# Editing an antibody Fv against a four-helix bundle copper-binding protein

The target was a four-helix bundle copper-binding protein from Bacillales.

Target sequence: MDAQLNNMIKACFRCMEACNISFHACKKAEANLAGCMDLQRECADICNLAIQSMQRSSPFVGEICGLCAQICEACAIECKKHGYQHCRDCAQACDECVEIWRKVAVKMICK

Starting Fv, numbered sequentially along its heavy (H:) and light (L:) chains: VH: QVQLQESGPGLVKPSQTLSLTCSFSGFRLSIFLTHVGWIRQPSGKGLEWLAYINFFGYAAYNPSLKSRLTISKDTSKNQVSLKITSVTAADTAVYFCARRNIFALDYWGQGTLVTVSS VL: DIQMTQSTSSLSASVGDRVTITCRASQRVNNNVAWYQQKPGKAVKLLIYYADHLQSGVPSRFSGSGSGTDYTLTISSLQQEDFATYFCQQYRSTSSTFGQGTKLEIK

Predicted starting complex, target first:
């Protein structure tokens, strides 16, 4: 397992956990957070698929991780609209996932 | 063959809404790779990112301008539009649209000058 | 709120010169830096992404380097067509920011 891919797996794990925690906290909140919750669900699901794809060396790992990064970016933007700490934590984990994917992608594309 | 072209009103009066359109060819908005965004440059000054939009219509805005900005897309026409409400002389600039990948803005239009003047 | 600073606003050089343009970030940007070339009447062109990776179609005389907060664009042998304004950009954060630009003029 390439060290960069292992770092990506770890980032996806942290992002999936933060999104799941925030999703359930949003679900219990009395404010309307549907936009945030929708993206948190999408983000957690794609992070899980990305982890599995990297672990089994899927021939589609580049496409799956690329989509994962785009969904994480959208999730981070939506979560930053809210002041709740769990939304902020989710946004941070999503931003880290995007940053690590850039580091991985630059090695895969340019080399 | 990737090309982007801005169109706008040239002159806008203060307090009005500025509307810009980006028409592009050689690519389409896609799930995986392409966002289209707007950047502006006041005369003799630096570049300022304004907004971008993806295939799903998910928009991000520069926080300092967010309350006045609206970005939208027409996927069938390969167009992205930007509106800026309540313009002032400070909004006088050359406006660019550009394609964004996961790293940077890899293709830009030539820019269109918008002047806000009475 | 990461600021990018290009300390030199203009530079004079001759064809054949080696030219270096610098950019400093107010905090670490971890190679999430791009360099652009702007000429009047033409579309802005991406030169370098991820600090040191050459964009497809850009001449090999252009190179980028740096880490952390300090980044440079180098033109190894200046050509007539390289007289332009050069901007750096950080994209580590969603609210990406640009340097003020460095205008490269013919001596």
């Amino acid at each position: 397992m390439d060290a960069q891919l292992n770092n990506m797996i770890k980032a996806c794990f942290r992002c999936m956990e933060a999104c799941n925690i925030s999703f359930h906290a949003c679900k219990k909140a009395e404010a309307n957070l549907a936009g945030c919750m929708d993206l948190q669900r999408e983000c957690a699901d794609i992070c899980n698929l990305a982890i599995q794809s990297m672990q089994r060396s899927s021939p589609f790992v580049g496409e799956i991780c690329g989509l994962c990064a785009q969904i994480c970016e959208a999730c981070a933007i939506e979560c930053k609209k809210h002041g709740y700490q769990h939304c902020r934590d989710c946004a941070q984990a999503c931003d880290e996932c995007v940053e690590i994917w850039r580091k991985v992608a630059v090695k895969m594309i340019c080399k | 063959q990737v090309q982007l072209q801005e169109s706008g009103p040239g002159l806008v009066k203060p307090s009005q809404t500025l509307s810009l359109t980006c028409s592009f060819s050689g690519f389409r908005l896609s799930i995986f790779l392409t966002h289209v965004g707007w950047i502006r440059q006041p005369s003799g000054k630096g570049l300022e990112w304004l907004a971008y939009i993806n295939f799903f219509g998910y928009a991000a805005y520069n926080p300092s301008l967010k309350s006045r900005l609206t970005i939208s897309k027409d996927t069938s026409k390969n167009q992205v539009s930007l509106k800026i409400t309540s313009v002032t002389a400070a909004d006088t600039a050359v406006y660019f649209c550009a394609r964004r990948n996961i790293f940077a803005l890899d293709y830009w239009g030539q820019g269109t000058l918008v002047t806000v003047s009475s | 709120d990461i600021q990018m600073t290009q300390s030199t606003s203009s530079l004079s050089a001759s064809v054949g010169d080696r030219v270096t343009i610098t950019c400093r970030a107010s905090q670490r940007v971890n190679n999430n830096v791009a360099w652009y070339q702007q000429k009047p009447g033409k579309a802005v062109k991406l030169l370098i992404y991820y600090a040191d990776h050459l964009q497809s179609g850009v001449p090999s005389r252009f190179s980028g380097s740096g880490s952390g907060t300090d980044y440079t664009l180098t033109i190894s042998s200046l050509q007539q067509e390289d007289f332009a304004t050069y901007f750096c950009q950080q994209y580590r954060s969603t609210s990406s920011t640009f340097g003020q630009g460095t205008k490269l003029e013919i001596k």

All structures and binding changes here were predicted by computer, not measured.

## H:phenylalanine 32 to histidine, L:tyrosine 50 to valine

H:Phe32 made a backbone hydrogen bond to target Gln70, while L:Tyr50 lay against target Arg102, Lys103 and Val106. This variant was dropped, with far worse predicted binding than the starting design, which served as the reference. No reliable pose emerged. Valine may have been too short to replace the ring, although the histidine could also have contributed.

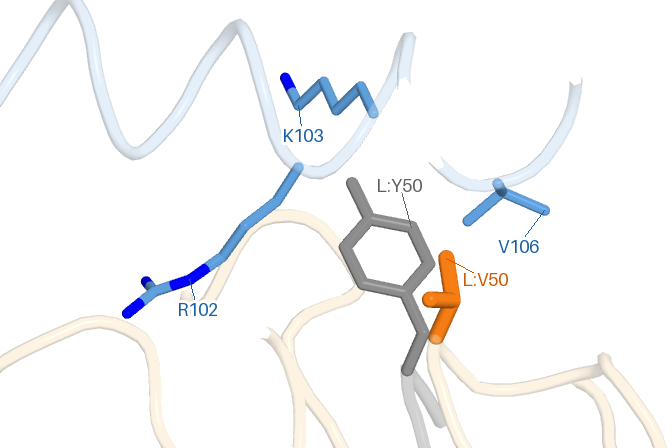
L:tyrosine 50 to valine, with the old side chain gray, the new one orange, and target Arg102, Lys103 and Val106 blue. These views use one predicted model apiece and draw its polar contacts as dashes; only those that persist from model to model count as bonds in the text.

## H:arginine 100 to tyrosine, L:asparagine 30 to tyrosine

H:Arg100 formed a salt bridge with target Glu73 but sat near the like charge of target Arg102. L:Asn30 hydrogen-bonded to target Glu99. Relative to the reference, the tyrosines sharply lowered predicted affinity. The complex could not be modelled with confidence, perhaps because bulky rings were poor partners for those glutamates.

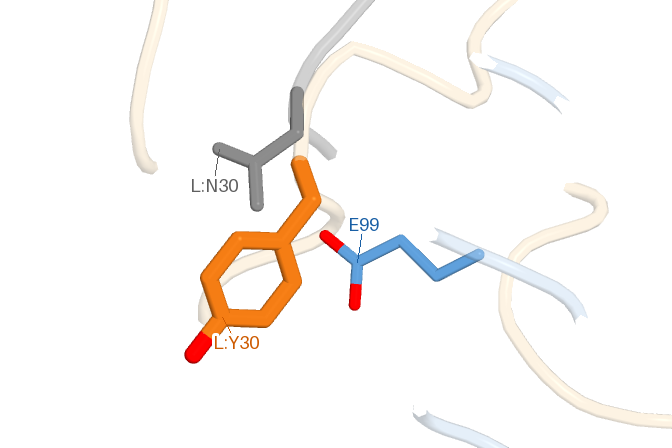
L:asparagine 30 to tyrosine, beside target Glu99.

## H:isoleucine 31 to phenylalanine, H:histidine 35 to serine

Both original residues met target Gln70, H:Ile31 through a backbone hydrogen bond and H:His35 through packing. The variant was predicted to perform on par with the reference and was not kept. Neither replacement held a steady contact, but H:Leu33 settled against target Gln70 and H:Phe56 against target Ile71, possibly compensating.

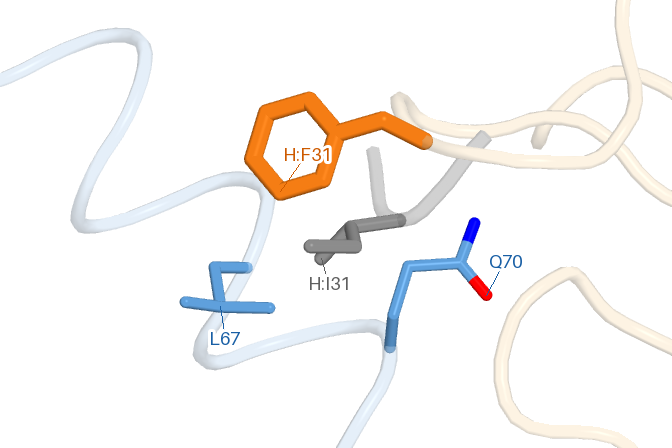
H:isoleucine 31 to phenylalanine, with target Leu67 and Gln70.

## H:tyrosine 58 to asparagine, H:phenylalanine 103 to leucine

H:Tyr58 rested on target Leu39 and Ala74, and H:Phe103 on target Arg102, Ala105 and Val106. With these edits, the modelled association seemed to deteriorate greatly. No dependable pose remained, suggesting that at least one of these largely nonpolar patches needed the broad surface of a ring.

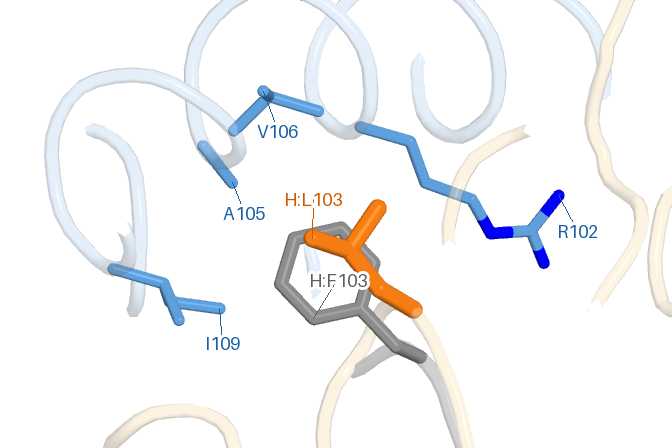
H:phenylalanine 103 to leucine, with target Arg102, Ala105, Val106 and Ile109.

## H:phenylalanine 32 to asparagine, H:alanine 60 to leucine, H:phenylalanine 103 to valine

In the reference, H:Phe32 bonded through its backbone to target Gln70, H:Ala60 touched target Ile77, and H:Phe103 covered target Arg102, Ala105 and Val106. The variant was set aside, as it was predicted to bind worse.

H:Leu60 spread across target Glu73, Ala74 and Ile77, but H:Asn32 only grazed the target and H:Val103 retained only target Arg102. That arginine also lost its hydrogen bonds to H:Ile102 and L:Asn32. The losses around it probably outweighed the gains elsewhere.

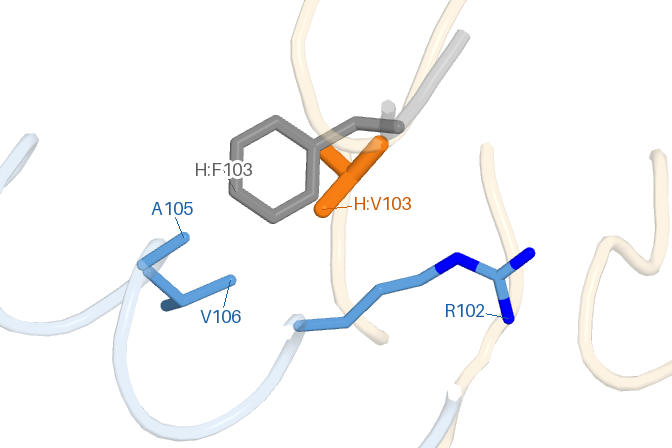
H:phenylalanine 103 to valine, with target Arg102, Ala105 and Val106.

## H:tyrosine 52 to lysine, H:isoleucine 102 to aspartate

H:Tyr52 hydrogen-bonded to target Glu73, and the backbone of H:Ile102 to target Arg102. The edits kept predicted affinity near baseline, so the reference stood. H:Lys52 formed a salt bridge with the glutamate, and H:Asp102 preserved the backbone bond. The cost of stripping water from new charges may have cancelled any benefit.

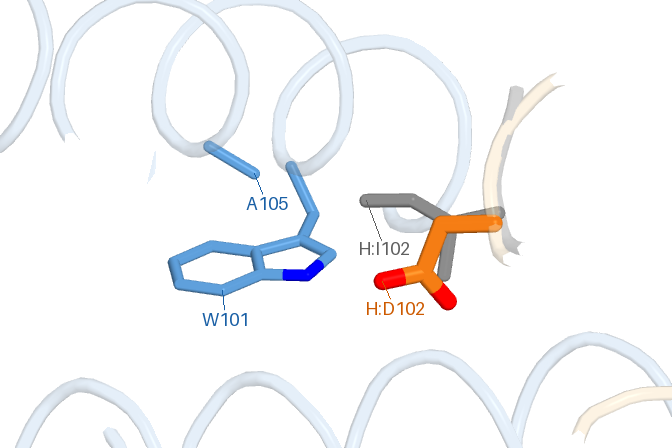
H:isoleucine 102 to aspartate, with target Trp101 and Ala105.

## H:phenylalanine 32 to methionine, H:tyrosine 52 to glycine, H:tyrosine 58 to threonine

H:Phe32 and H:Tyr52 hydrogen-bonded to target Gln70 and Glu73 respectively, while H:Tyr58 covered target Leu39 and Ala74. In the prediction, this variant performed worse than the reference.

H:Met32 made only faint contact, H:Gly52 lost the glutamate, and H:Thr58 reached target Ala74 and Ile77 but not Leu39. Removing the rings plausibly left the surfaces less well matched.

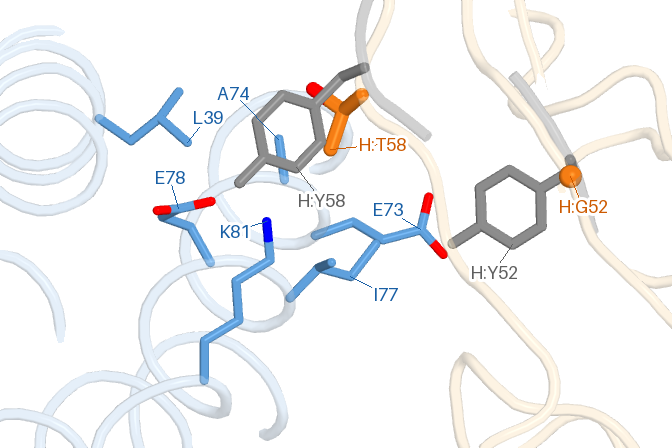
H:tyrosine 58 to threonine and H:tyrosine 52 to glycine, with target residues including Leu39, Glu73, Ala74 and Ile77.

## H:tyrosine 52 to tryptophan, H:tyrosine 58 to phenylalanine, L:arginine 92 to threonine

The tyrosines contacted target Glu73, Leu39 and Ala74, and L:Arg92 lay against target Glu99 in a salt bridge. With these replacements, the computed association seemed to weaken drastically, and the pose was uncertain. Threonine could not form that bridge and tryptophan may have crowded its site, but the effects could not be separated.

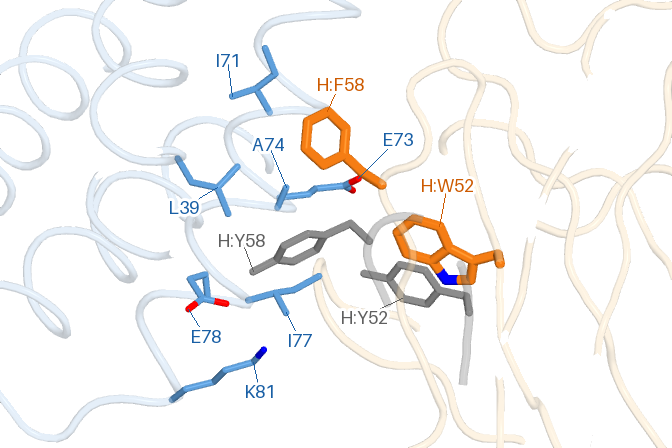
H:tyrosine 58 to phenylalanine and H:tyrosine 52 to tryptophan, with target residues including Leu39, Glu73 and Ala74.

## H:histidine 35 to asparagine, L:threonine 94 to serine

H:His35 leaned on target Gln70, and L:Thr94 on target Ile77. This variant was a keeper: it was predicted to bind better and became the reference.

H:Asn35 just brushed target Gln70 and Glu73, and L:Ser94 just reached target Lys80. A compact amide may have suited that polar spot, but such light contacts did not explain the gain.

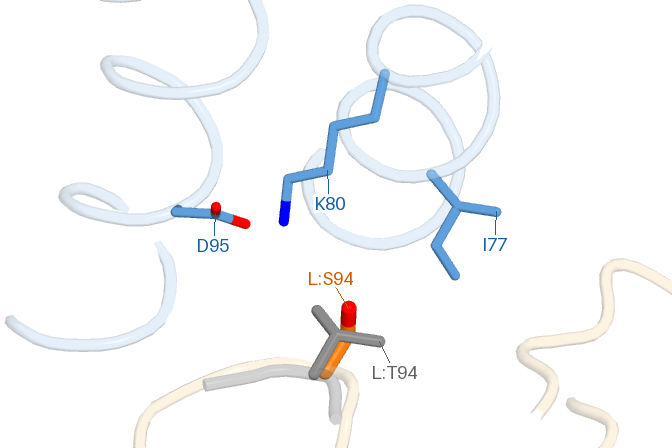
L:threonine 94 to serine, with target Ile77, Lys80 and Asp95.

## H:arginine 28 to serine, H:phenylalanine 32 to asparagine

H:Arg28 had no lasting target contact, whereas H:Phe32 now touched target Glu63 besides its backbone bond to target Gln70. With the reference as the baseline, the edits raised predicted affinity, and both were carried forward.

Neither new residue engaged the target steadily. H:Phe56 traded target Leu67 for Gln70, and H:Ile31 lost its backbone bond. The contacts offered no clear reason, so the benefit may have been indirect.

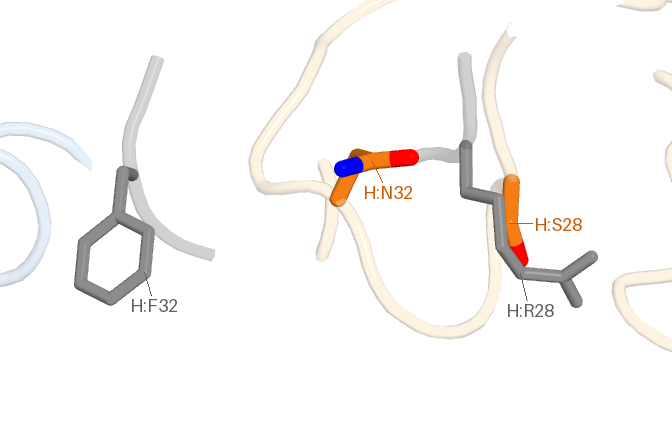
H:phenylalanine 32 to asparagine and H:arginine 28 to serine, with the old binder laid onto the new pose and no target residue close enough to draw.

## H:asparagine 35 to histidine, L:histidine 53 to tyrosine

H:Asn35 lightly touched target Gln70 and Glu73, and L:His53 sat on target Val106 and Cys110. The variant was predicted to perform far worse than the reference.

The restored H:His35 packed against target Gln70, L:Tyr53 kept its predecessor's partners, and L:Ser94 gained a hydrogen bond to target Lys80. These contacts did not account for the loss. A preference for H:Asn35 would fit this result and the earlier gain, though that position never changed alone.

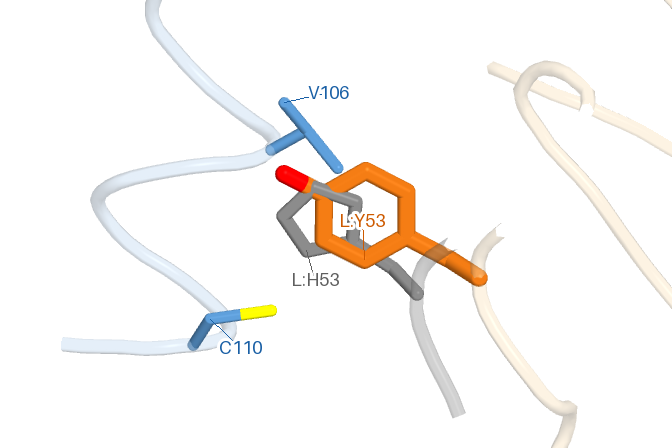
L:histidine 53 to tyrosine, with target Val106 and Cys110.

## H:alanine 104 to glycine, L:serine 93 to glycine

Neither H:Ala104 nor L:Ser93 touched the target consistently. With the glycines, the modelled association seemed to hold, and the reference stayed.

The pose shifted: L:Gly93 skimmed target Glu73, Asp95 and Arg102, and L:Ser94 hydrogen-bonded to target Lys80 and Asp95. Meanwhile H:Phe56 left target Gln70 and Ile71, in what may have been an even trade.

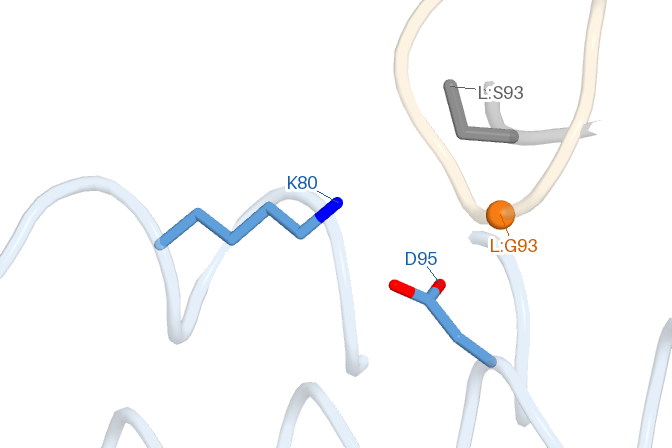
L:serine 93 to glycine, with target Lys80 and Asp95.

## L:asparagine 30 to tyrosine, L:asparagine 32 to aspartate

L:Asn30 hydrogen-bonded to target Glu99, and L:Asn32 to target Arg102. The variant was discarded, with much worse predicted binding and no trustworthy pose. Aspartate can pair with arginine, but here the nearby glutamate may have repelled it. L:Tyr30 was also suspect, having appeared in an earlier large loss.

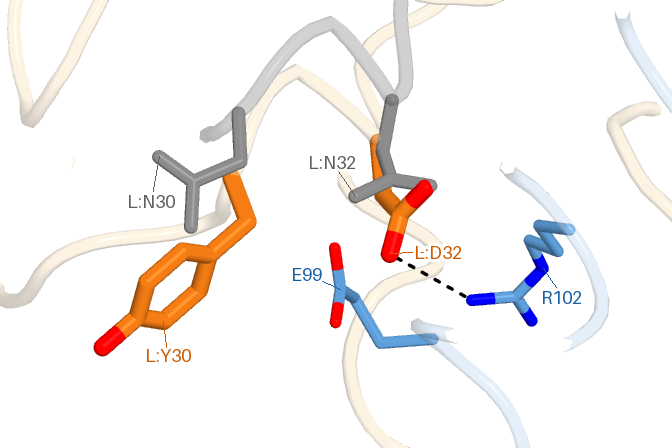
L:asparagine 32 to aspartate and L:asparagine 30 to tyrosine, with target Glu99 and Arg102.

## H:alanine 60 to valine, L:arginine 92 to methionine

H:Ala60 by now scarcely reached target Ile77, while L:Arg92 still paired with target Glu99. These edits lowered expected affinity relative to the reference. H:Val60 packed against the isoleucine, and L:Met92 stayed beside the glutamate without a charge to offer. The missing salt bridge was a likely cost, although H:Phe56 also lost contact with target Gln70.

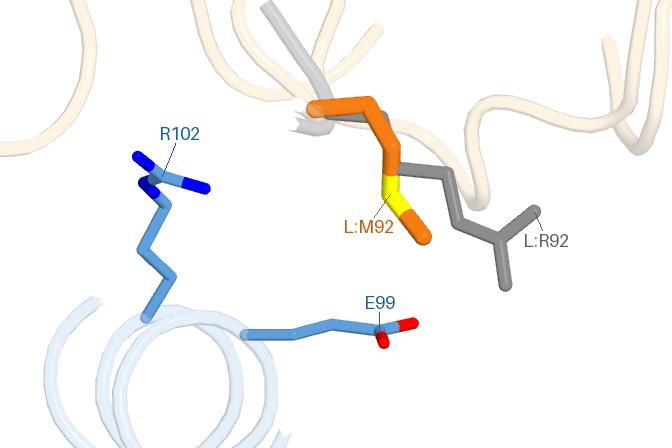
L:arginine 92 to methionine, with target Glu99 and Arg102.

## H:alanine 60 to threonine, L:tyrosine 49 to phenylalanine, L:serine 93 to glycine

H:Ala60 grazed target Ile77, the framework residue L:Tyr49 rested on target Val106, and L:Ser93 had no steady partner. The variant was predicted to outperform the reference and replaced it.

H:Thr60 packed against the isoleucine, L:Phe49 only brushed the valine, and L:Gly93 made a backbone hydrogen bond to target Arg102. Target Gln70 gained packing from H:Leu33 and hydrogen bonds from H:Asn35 and H:Asn54. This richer network probably helped, but no single edit could take the credit, and L:Gly93 had already appeared in a variant that made no gain.

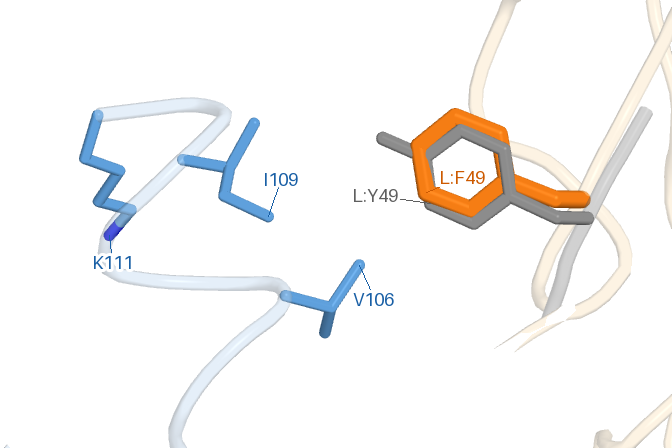
L:tyrosine 49 to phenylalanine, with target Val106, Ile109 and Lys111.

## H:phenylalanine 56 to serine, L:tyrosine 50 to tryptophan

H:Phe56 covered target Leu67, Gln70 and Ile71, and L:Tyr50 covered target Arg102, Lys103 and Val106. With these edits, the predicted association seemed to deteriorate steeply.

L:Trp50 kept the same partners, but H:Ser56 lost steady contact, and hydrogen bonds from H:Asn35 to target Glu73 and from H:Asn54 to target Gln70 disappeared. H:Phe55 took over part of the vacated patch. Losing the ring at H:Phe56 seemed the likelier cause.

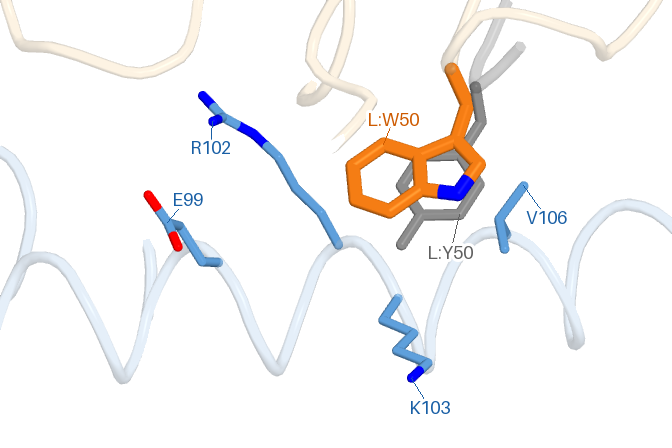
L:tyrosine 50 to tryptophan, with target Glu99, Arg102, Lys103 and Val106.

## The resulting design

The best design carried H:Ser28, H:Asn32, H:Asn35, H:Thr60, L:Phe49, L:Gly93 and L:Ser94. Its interface was modelled with confidence, and its predicted binding was far better than at the start.

Final sequence: VH: QVQLQESGPGLVKPSQTLSLTCSFSGFSLSINLTNVGWIRQPSGKGLEWLAYINFFGYATYNPSLKSRLTISKDTSKNQVSLKITSVTAADTAVYFCARRNIFALDYWGQGTLVTVSS VL: DIQMTQSTSSLSASVGDRVTITCRASQRVNNNVAWYQQKPGKAVKLLIFYADHLQSGVPSRFSGSGSGTDYTLTISSLQQEDFATYFCQQYRGSSSTFGQGTKLEIK

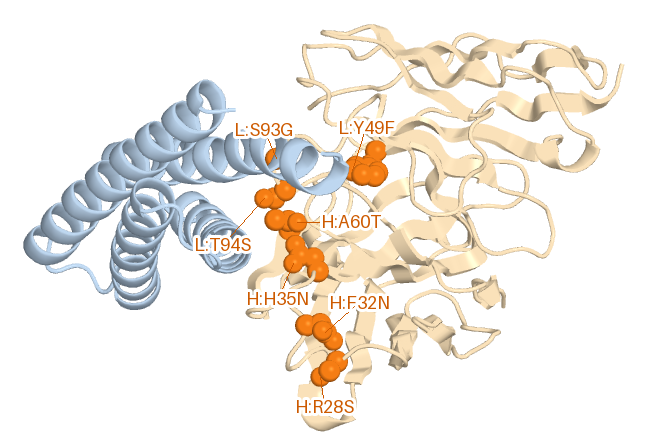
The whole final complex, with the target pale blue, the binder pale orange and side chains that differ from the start as orange spheres.

## What this target wanted from a binder

The predictions favored aromatic rings over the target's nonpolar helix surfaces: H:Phe56 on Leu67 and Ile71, H:Tyr58 on Leu39, Ala74 and Ile77, and H:Phe103, L:Tyr50 and L:His53 around Val106. A modest side chain, H:Thr60, was enough to reach target Ile77.

They also favored well-matched polar partners. H:Asn35 and H:Asn54 offered compact amides to target Gln70 and Glu73, while L:Asn30 and the positive L:Arg92 met target Glu99. Target Arg102 was held by L:Asn32 and the backbones of H:Ile102, L:Tyr91 and L:Gly93.

Because edits always came in groups, the warnings remained inferences. The predictions argued against shrinking the rings at H:Phe56, H:Tyr58, H:Phe103 or L:Tyr50, removing the charge of L:Arg92, and putting tyrosine in place of L:Asn30.